# Swaps in a nanobody against a GIY-YIG nuclease family protein

The target is a GIY-YIG nuclease family protein from Gammaproteobacteria.

Target sequence: MSKTESFEIPGKSGEAYNFNVYPYPMTFNDFIGGVYIIAKVTDGHPEVVYFGETDNIDPHLKGHDKKEEIKSAGANHIALHRNASKEVRNKVMADLADEIKPSIS

Starting nanobody, numbered sequentially rather than by an antibody scheme: QVQLQESGGGLVQAGGSLRLSCAASGTTISRFSLGWYRQAPGKEREFVAAITTDGSTDYADSVKGRFTISRDNAKNTVYLQMNSLKPEDTAVYYCAVVIIFSGEIFPFPYWGQGTQVTVSS

In silico complex, binder last:
């Protein structure tokens, strides 16, 4: 599983969140939880398709209720901020919600 | 709350210099890449310069050799030194947190009010 890149972004609280970027679709190891951003990247230009969280990314993506919409949008990358705590993931989601504008919700 | 506040703009004659400042509050800039963008009336906002967390810089071709971006993490501030100003540099200048991805630079949408630079001939 090759990470292509990573980046950091600020939430509205001022906290910095690191995201590791992978190809989409991708198979992850079991029991990896996190906050994720699915994007269509064209000539290096990302467009955010979906923004969510999960306690287990691999089966979550495989059974995603928006899977066909995400595929039809041309998604080709997923950025993941790993965290095993539901409470922390919810806080991260809230902290980024005003700035991360997915085309599919 | 994260805020970026631009200052230092003004009216200057062609060939002159200005130094813009971008003061950040609500976050510590040492973890982020930052950049300057500008928007002239009736035009799209365009990239000017960026500086990474480790101090590497990049510039639009139109300003290379004339503008210098720098950062002072202790003061939580980013600067744009603008020399040899031309009338075509007239614009509102904005700072932003930037994301560097696949060799491209993208602003994260925390725009401030900007600071007006007007270069007269």
């Amino acid at each position: 599983m090759s990470k292509t890149e990573s980046f950091e972004i600020p939430g509205k609280s001022g906290e910095a969140y690191n995201f590791n970027v992978y190809p989409y679709p991708m198979t992850f190891n079991d029991f990896i939880g996190g906050v994720y951003i699915i994007a269509k990247v064209t000539d290096g230009h990302p467009e955010v398709v979906y923004f969510g969280e999960t306690d287990n990314i691999d089966p979550h993506l495989k059974g995603h209720d928006k899977k066909e919409e995400i595929k039809s949008a041309g998604a080709n990358h997923i950025a993941l901020h790993r965290n095993a705590s539901k409470e922390v993931r919810n806080k991260v989601m809230a902290d980024l919600a005003d700035e991360i504008k997915p085309s599919i919700s | 709350q994260v805020q970026l506040q631009e200052s230092g703009g003004g009216l200057v004659q062609a060939g002159g210099s200005l130094r813009l400042s971008c003061a950040a509050s609500g976050t510590t800039i040492s973890r982020f890449s930052l950049g300057w963008y500008r928007q002239a009336p009736g035009k799209e906002r365009e990239f000017v310069a960026a500086i990474t967390t480790d101090g590497s810089t990049d510039y639009a071709d139109s300003v290379k050799g004339r503008f210098t971006i720098s950062r002072d993490n202790a003061k939580n501030t980013v600067y744009l030194q603008m020399n040899s100003l031309k009338p075509e540099d007239t614009a509102v200048y904005y700072c932003a947190v930037v994301i560097i991805f696949s060799g491209e630079i993208f602003p994260f949408p925390y725009w401030g009010q900007g600071t007006q630079v007007t270069v007269s001939s």

All structures and outcomes here come from computation, not experiment.

## P to D at position 107

Built from the starting design, this mutant is the weaker predicted binder. P107 in CDR3 has no steady target contact, and the mutant cannot be placed reliably. Proline restricts the backbone, so it may help shape the loop.

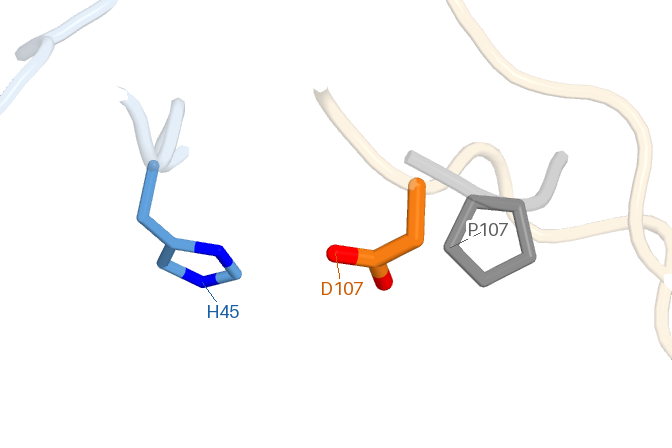
P to D at position 107 near target H45, with the old side chain gray, the new one orange and target residues blue. Each close-up shows one of several predicted models, with close polar atoms joined by dashes; the discussion ignores those that don't recur across predictions.

## F to Y at position 108

Binding is expected to stay level with the starting design, which remains the current lead. Both rings rest against target I9, P10 and E99. Tyrosine gives up target I100 and hydrogen-bonds to the P10 backbone, but binder Y110 loses its own bond there, suggesting an even trade.

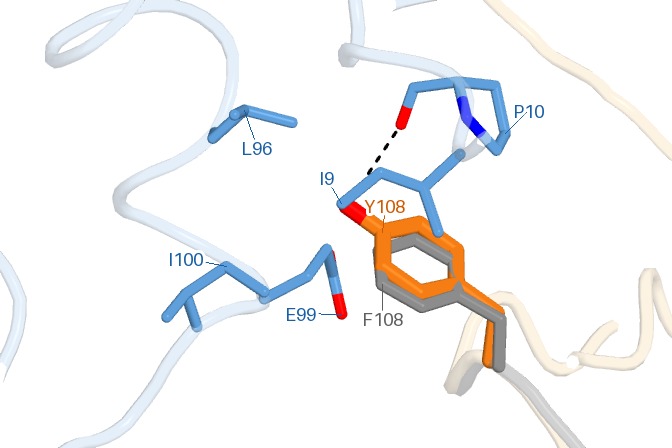
F to Y at position 108, with target I9, P10, E99 and I100.

## G to S at position 26, F to V at position 32

The predicted outcome is a large loss of engagement, with no dependable pose. In CDR1, G26 only grazes target S13 and G14, whereas F32 covers target E8, I9, P10 and A16. Losing that ring is the likelier cause, though neither swap is isolated.

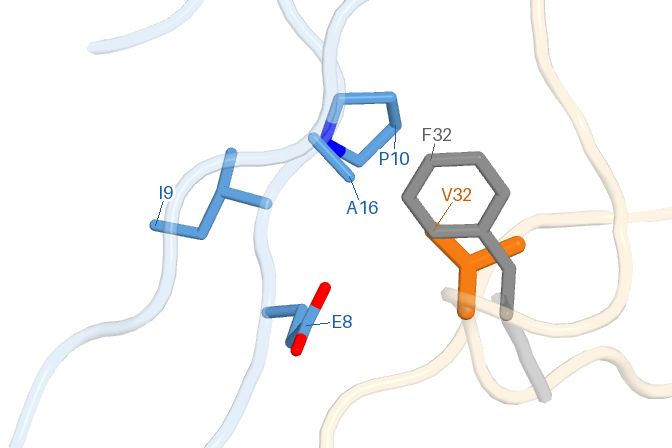
F to V at position 32, with target E8, I9, P10 and A16.

## R to G at position 31, F to M at position 108

With these swaps, modelled binding weakens sharply. Binder R31 lies against target A16, and binder F108 against target I9, P10, E99 and I100. Removing one side chain and making the other flexible may loosen both patches, but the mutant's placement is too uncertain to tell.

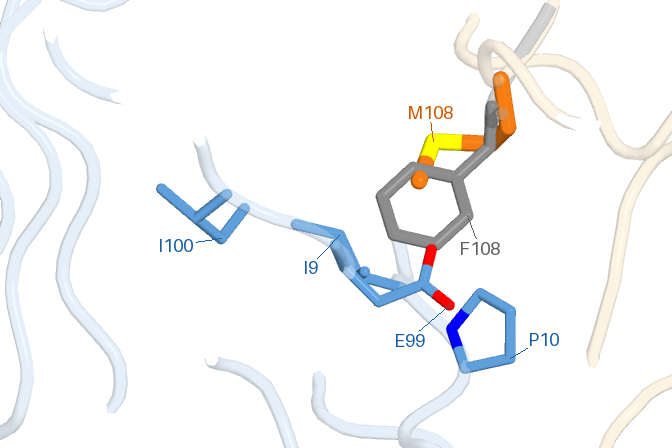
F to M at position 108, with target I9, P10, E99 and I100.

## R to I at position 31, S to W at position 102

Carrying this pair, the modelled complex appears less stable than the current lead. Beforehand, R31 meets target A16 and the S102 backbone hydrogen-bonds to target E5. No reliable pose emerges afterward, so crowding by tryptophan is only a guess.

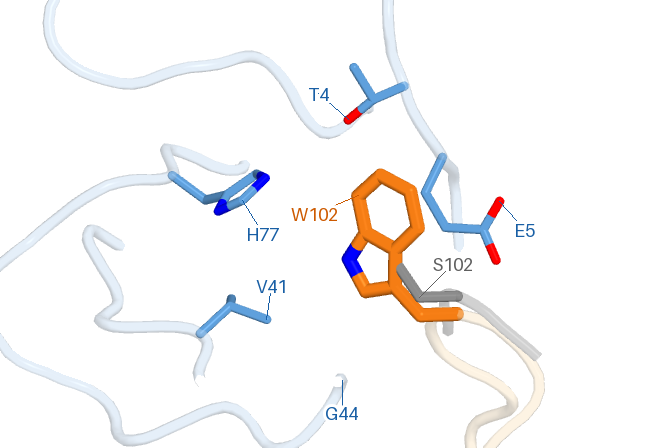
S to W at position 102, with target E5, V41 and H77.

## I to F at position 99, F to W at position 101

These swaps produce much looser predicted binding than the current lead. Binder I99 sits on target F7 and I9, and binder F101 among target E5, V21, V41 and H77. The larger replacements may overfill this mostly nonpolar surface, though their contacts are unresolved.

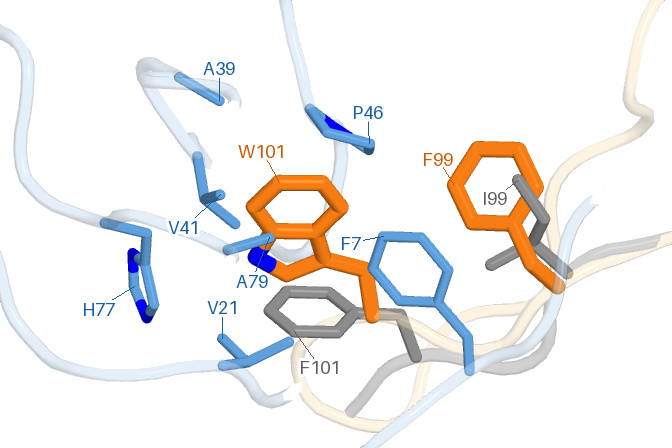
I to F at position 99 and F to W at position 101, with target F7, V21, V41 and H77.

## F to Y at position 108, P to G at position 109

This mutant is the stronger predicted binder and becomes the current lead. Y108 keeps target I9, E99 and I100 but loses P10, while residue 109 still only brushes target E99. Binder Y110 gains a hydrogen bond to the target G11 backbone and packing against K12, and binder E104 eases off target G44. Since Y108 alone is neutral, glycine's flexibility may help the loop settle, perhaps together with tyrosine.

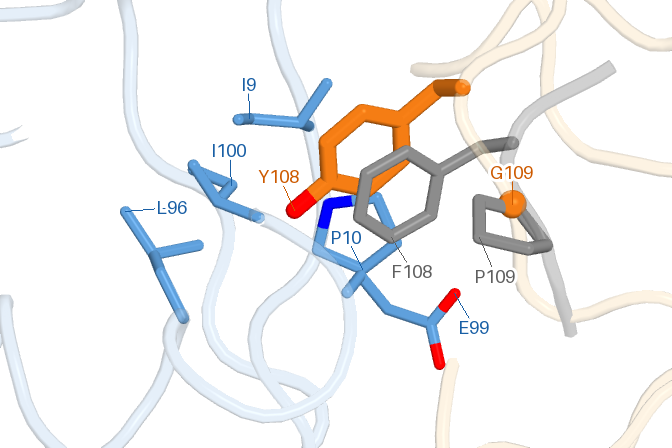
F to Y at position 108 and P to G at position 109, with target I9, P10, E99 and I100.

## E to A at position 104

Binding is expected to increase, and A104 joins the current lead. Glutamate only skims target V41 and G44, whereas alanine nestles against G44, although binder Y110 loses its bond to target G11. A small, uncharged side chain plausibly fits here without the cost of stripping water from a carboxylate.

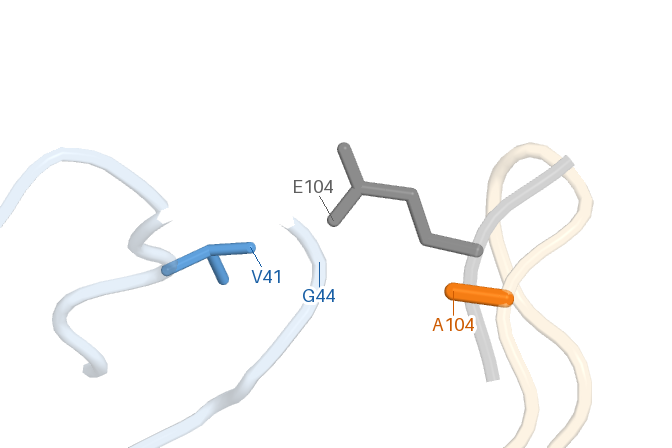
E to A at position 104, with target V41 and G44.

## S to N at position 102, A to N at position 104

Predicted engagement is essentially unchanged, so the current lead stays. Like serine, N102 hydrogen-bonds to target E5, here through its backbone. N104 only grazes target G44, where alanine sits snugly, so that packing may not be essential.

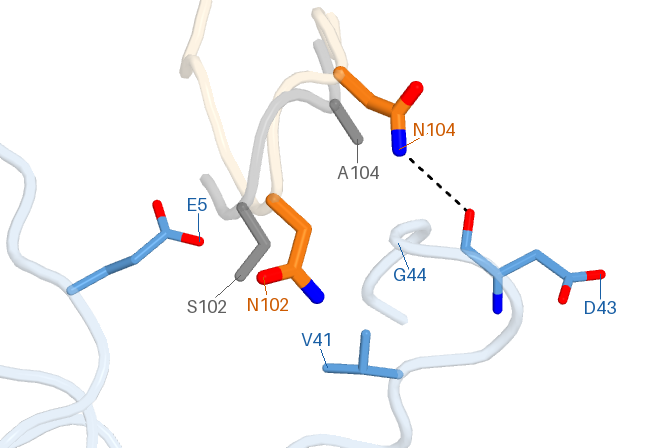
S to N at position 102 and A to N at position 104, with target E5, V41, D43 and G44.

## F to E at position 32, F to L at position 106

With this pair, computed binding weakens greatly and no trustworthy pose remains. Binder F32 covers a patch that includes target E8, which could repel glutamate. Binder F106 lies along target G44, H45 and P46, where leucine offers less surface. Either swap could be responsible.

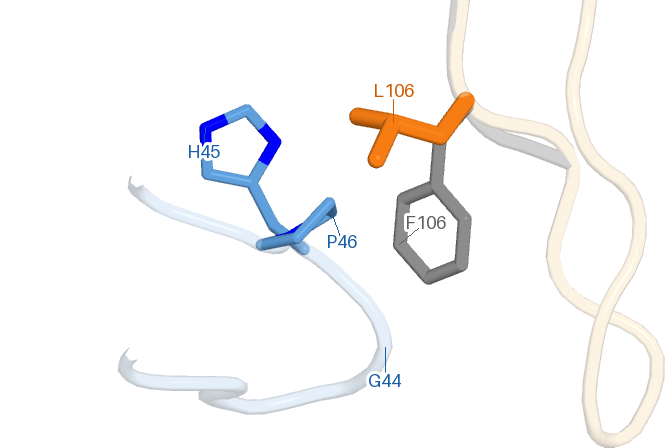
F to L at position 106, overlaid on the current lead's pose, with target G44, H45 and P46.

## L to M at position 34, S to G at position 102

The modelled complex appears far more stable, and both swaps enter the current lead. Residue 34 makes no steady target contact before or after. G102 holds target E5 through its backbone, while binder F101 gains packing against target F7 and V41, and binder F106 leaves target G44. Glycine may let the neighbouring ring seat better, but M34 could also contribute from within the nanobody.

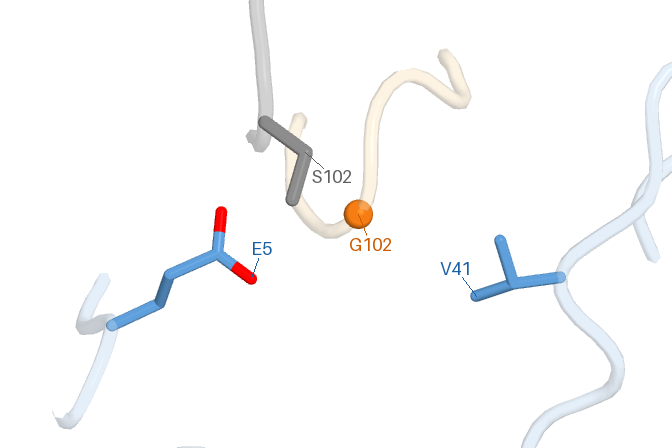
S to G at position 102, with target E5 and V41.

## F to L at position 101, G to S at position 109

Compared with the current lead, these swaps produce far looser predicted binding. F101 reaches target E5, F7, V21, A39, V41 and H77, but leucine retains only V21. S109 turns a glancing contact with target E99 into a hydrogen bond, apparently too little to offset the lost ring.

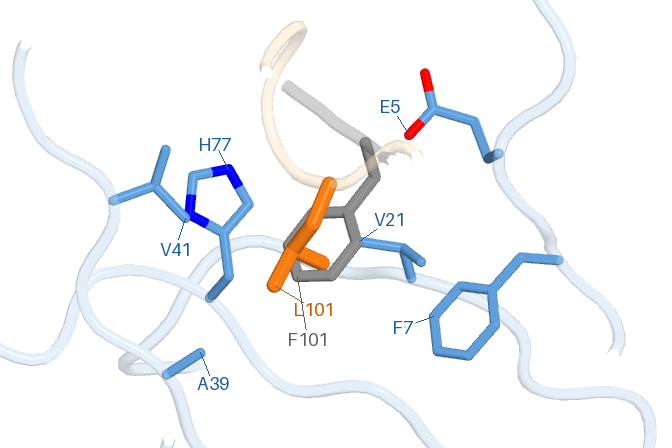
F to L at position 101, with target F7, V21, A39, V41 and H77.

## G to R at position 26, Y to H at position 108

This mutant is the weaker predicted binder. Residue 26 still only brushes target S13 and G14, and H108 preserves tyrosine's contacts, including the bond to the target P10 backbone. Binder T27 loses target P10, while binder Q1 and F106 gain target K12 and V48, respectively. These shifts do not clearly explain the loss.

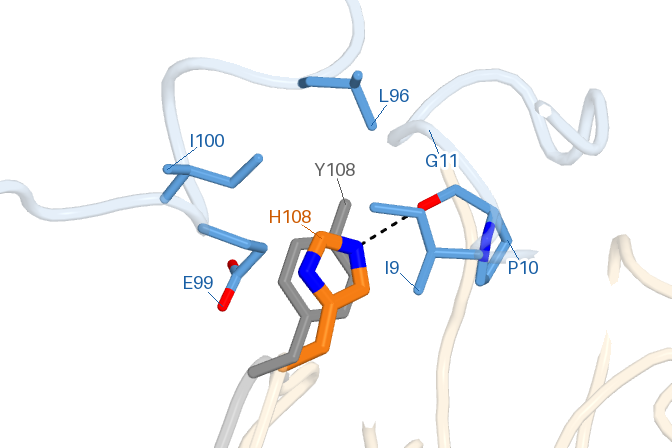
Y to H at position 108, with target I9, P10, E99 and I100.

## F to I at position 101, G to P at position 109

Binding is expected to decrease relative to the current lead. I101 keeps target F7, V41 and H77 but misses E5, V21 and A39. P109, like glycine, hardly meets target E99, and binder Y110 loses packing against target P10. Reduced coverage and a stiffer loop may both matter.

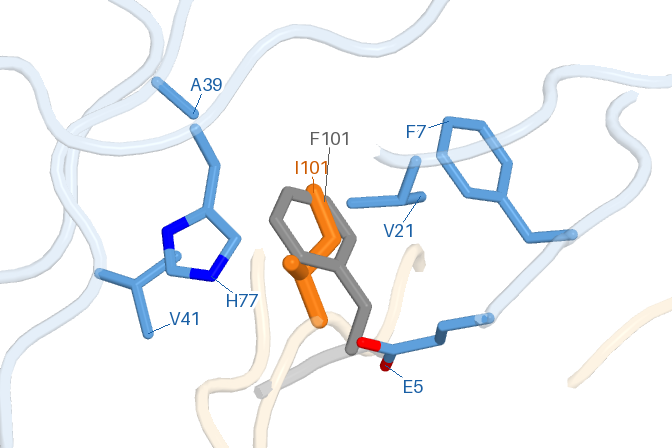
F to I at position 101, with target F7, V21, A39, V41 and H77.

## A to V at position 104, Y to I at position 108

The computed outcome is a large loss of engagement. V104 adds target V41 and T42 to alanine's P46 contact. I108 keeps target I9 and I100 but loses E99 and P10, including the hydrogen bond. Among other shifts, binder I99 leaves target I9. A branched side chain may be a poor substitute for the flat ring, though valine could share the blame.

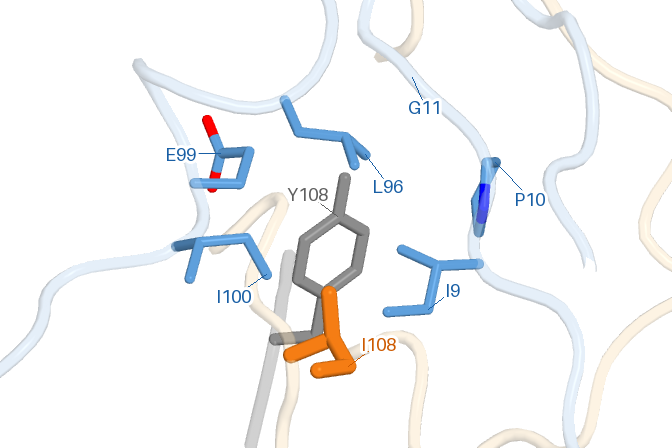
Y to I at position 108, with target I9, P10, E99 and I100.

## F to L at position 32

With this single swap, predicted binding weakens sharply. Leucine keeps target E8, I9 and P10 but falls short of A16. Binder V2 loses its backbone bond to target K12, binder T27 leaves target P10, and CDR3 contacts shift. Hydrophobicity alone seems insufficient, and the ring's reach may keep the surrounding interface aligned.

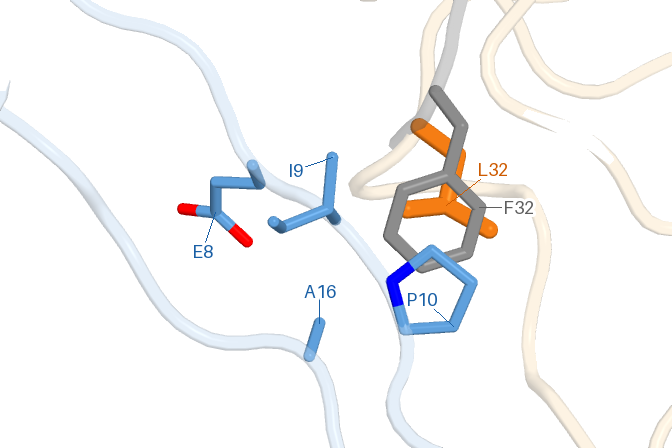
F to L at position 32, with target E8, I9, P10 and A16.

## R to N at position 31, F to M at position 106

Carrying these swaps, the modelled complex appears much less stable. In the current lead, R31 forms a salt bridge with target E8 and rests on A16, both of which the short, neutral asparagine scarcely reaches. M106 keeps target P46 and E47 and adds V48, but gives up A39, K40 and V41. Both losses plausibly contribute.

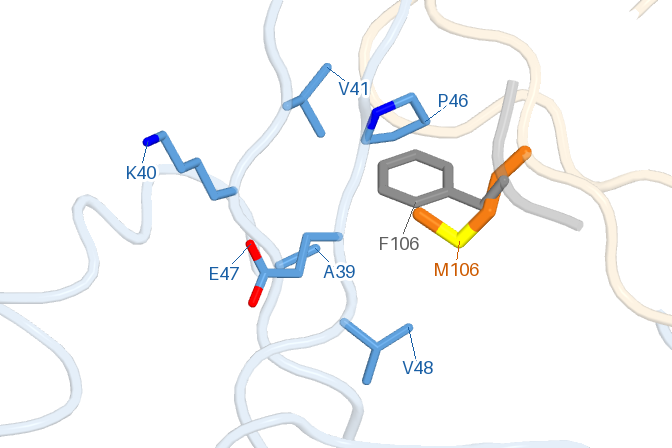
F to M at position 106, with target A39, K40, V41, P46, E47 and V48.

## G to M at position 102, G to R at position 109

These swaps produce far looser computed binding. M102 keeps the backbone bond to target E5, and R109 gains a salt bridge with target E99. However, binder T27, F101 and A104 lose target P10, F7 and P46, respectively. One or both glycines may permit a loop shape worth more than the added charge pair.

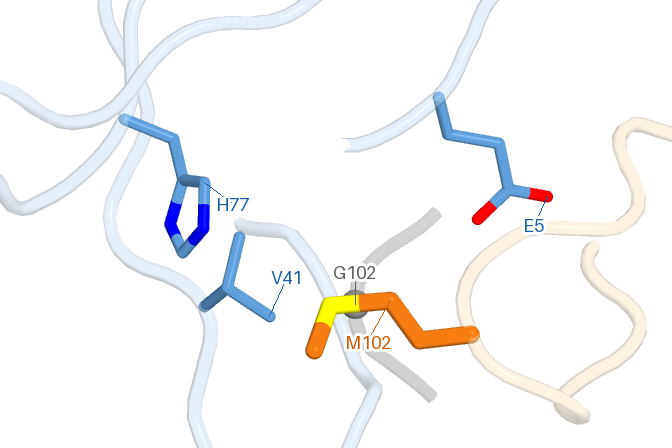
G to M at position 102, with target E5, V41 and H77.

## T to S at position 27, A to L at position 104

This mutant is by far the weaker predicted binder. S27 keeps the hydrogen bond to the target G14 backbone but, lacking threonine's methyl group, loses target P10. L104 meets target D43 instead of P46, and binder V2, I99 and F106 also lose contacts. Leucine's bulk may displace CDR3, but the two effects cannot be separated.

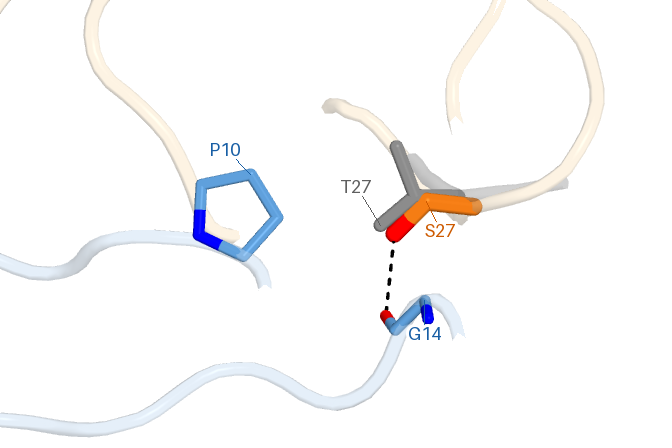
T to S at position 27, with target P10 and G14.

## The final design and what the target favors

The best design is predicted to bind far better than the start. It carries L to M at position 34, S to G at position 102, E to A at position 104, F to Y at position 108 and P to G at position 109.

Final sequence: QVQLQESGGGLVQAGGSLRLSCAASGTTISRFSMGWYRQAPGKEREFVAAITTDGSTDYADSVKGRFTISRDNAKNTVYLQMNSLKPEDTAVYYCAVVIIFGGAIFPYGYWGQGTQVTVSS

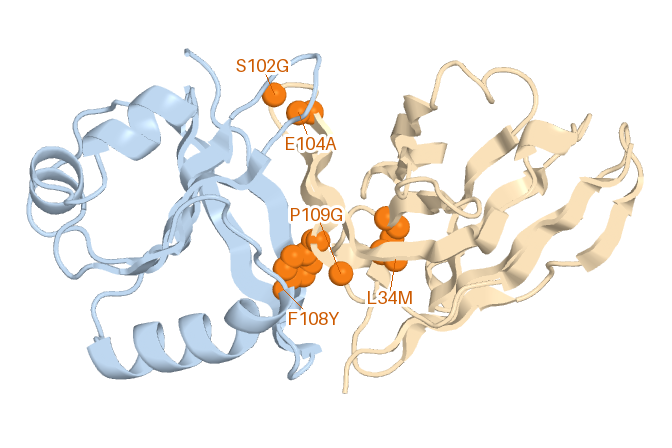
The final complex, with the target pale blue, the binder pale orange and side chains that differ from the start as orange spheres.

The predictions favor an interface carried by aromatic binder residues: F32 on target E8, I9, P10 and A16; F101 among target F7, V21, A39, V41 and H77; F106 along target A39 to V41, P46 and E47; and Y or F at 108 against target I9, P10, E99 and I100. Around them, binder T27 and Y110 hydrogen-bond to the target backbone, binder R31 pairs with target E8, and binder I99 covers target F7 and I9.

Between the CDR3 rings, the predictions favor small residues: glycine at 102 and 109, and alanine at 104. The glycines, like M34, appear only in paired swaps, so their individual value is uncertain. The models disfavor aliphatic replacements for the rings, most directly at 32, as well as enlarging 99 and 101 together, placing aspartate at 107, and gaining polar contacts to target E99 at the expense of packing.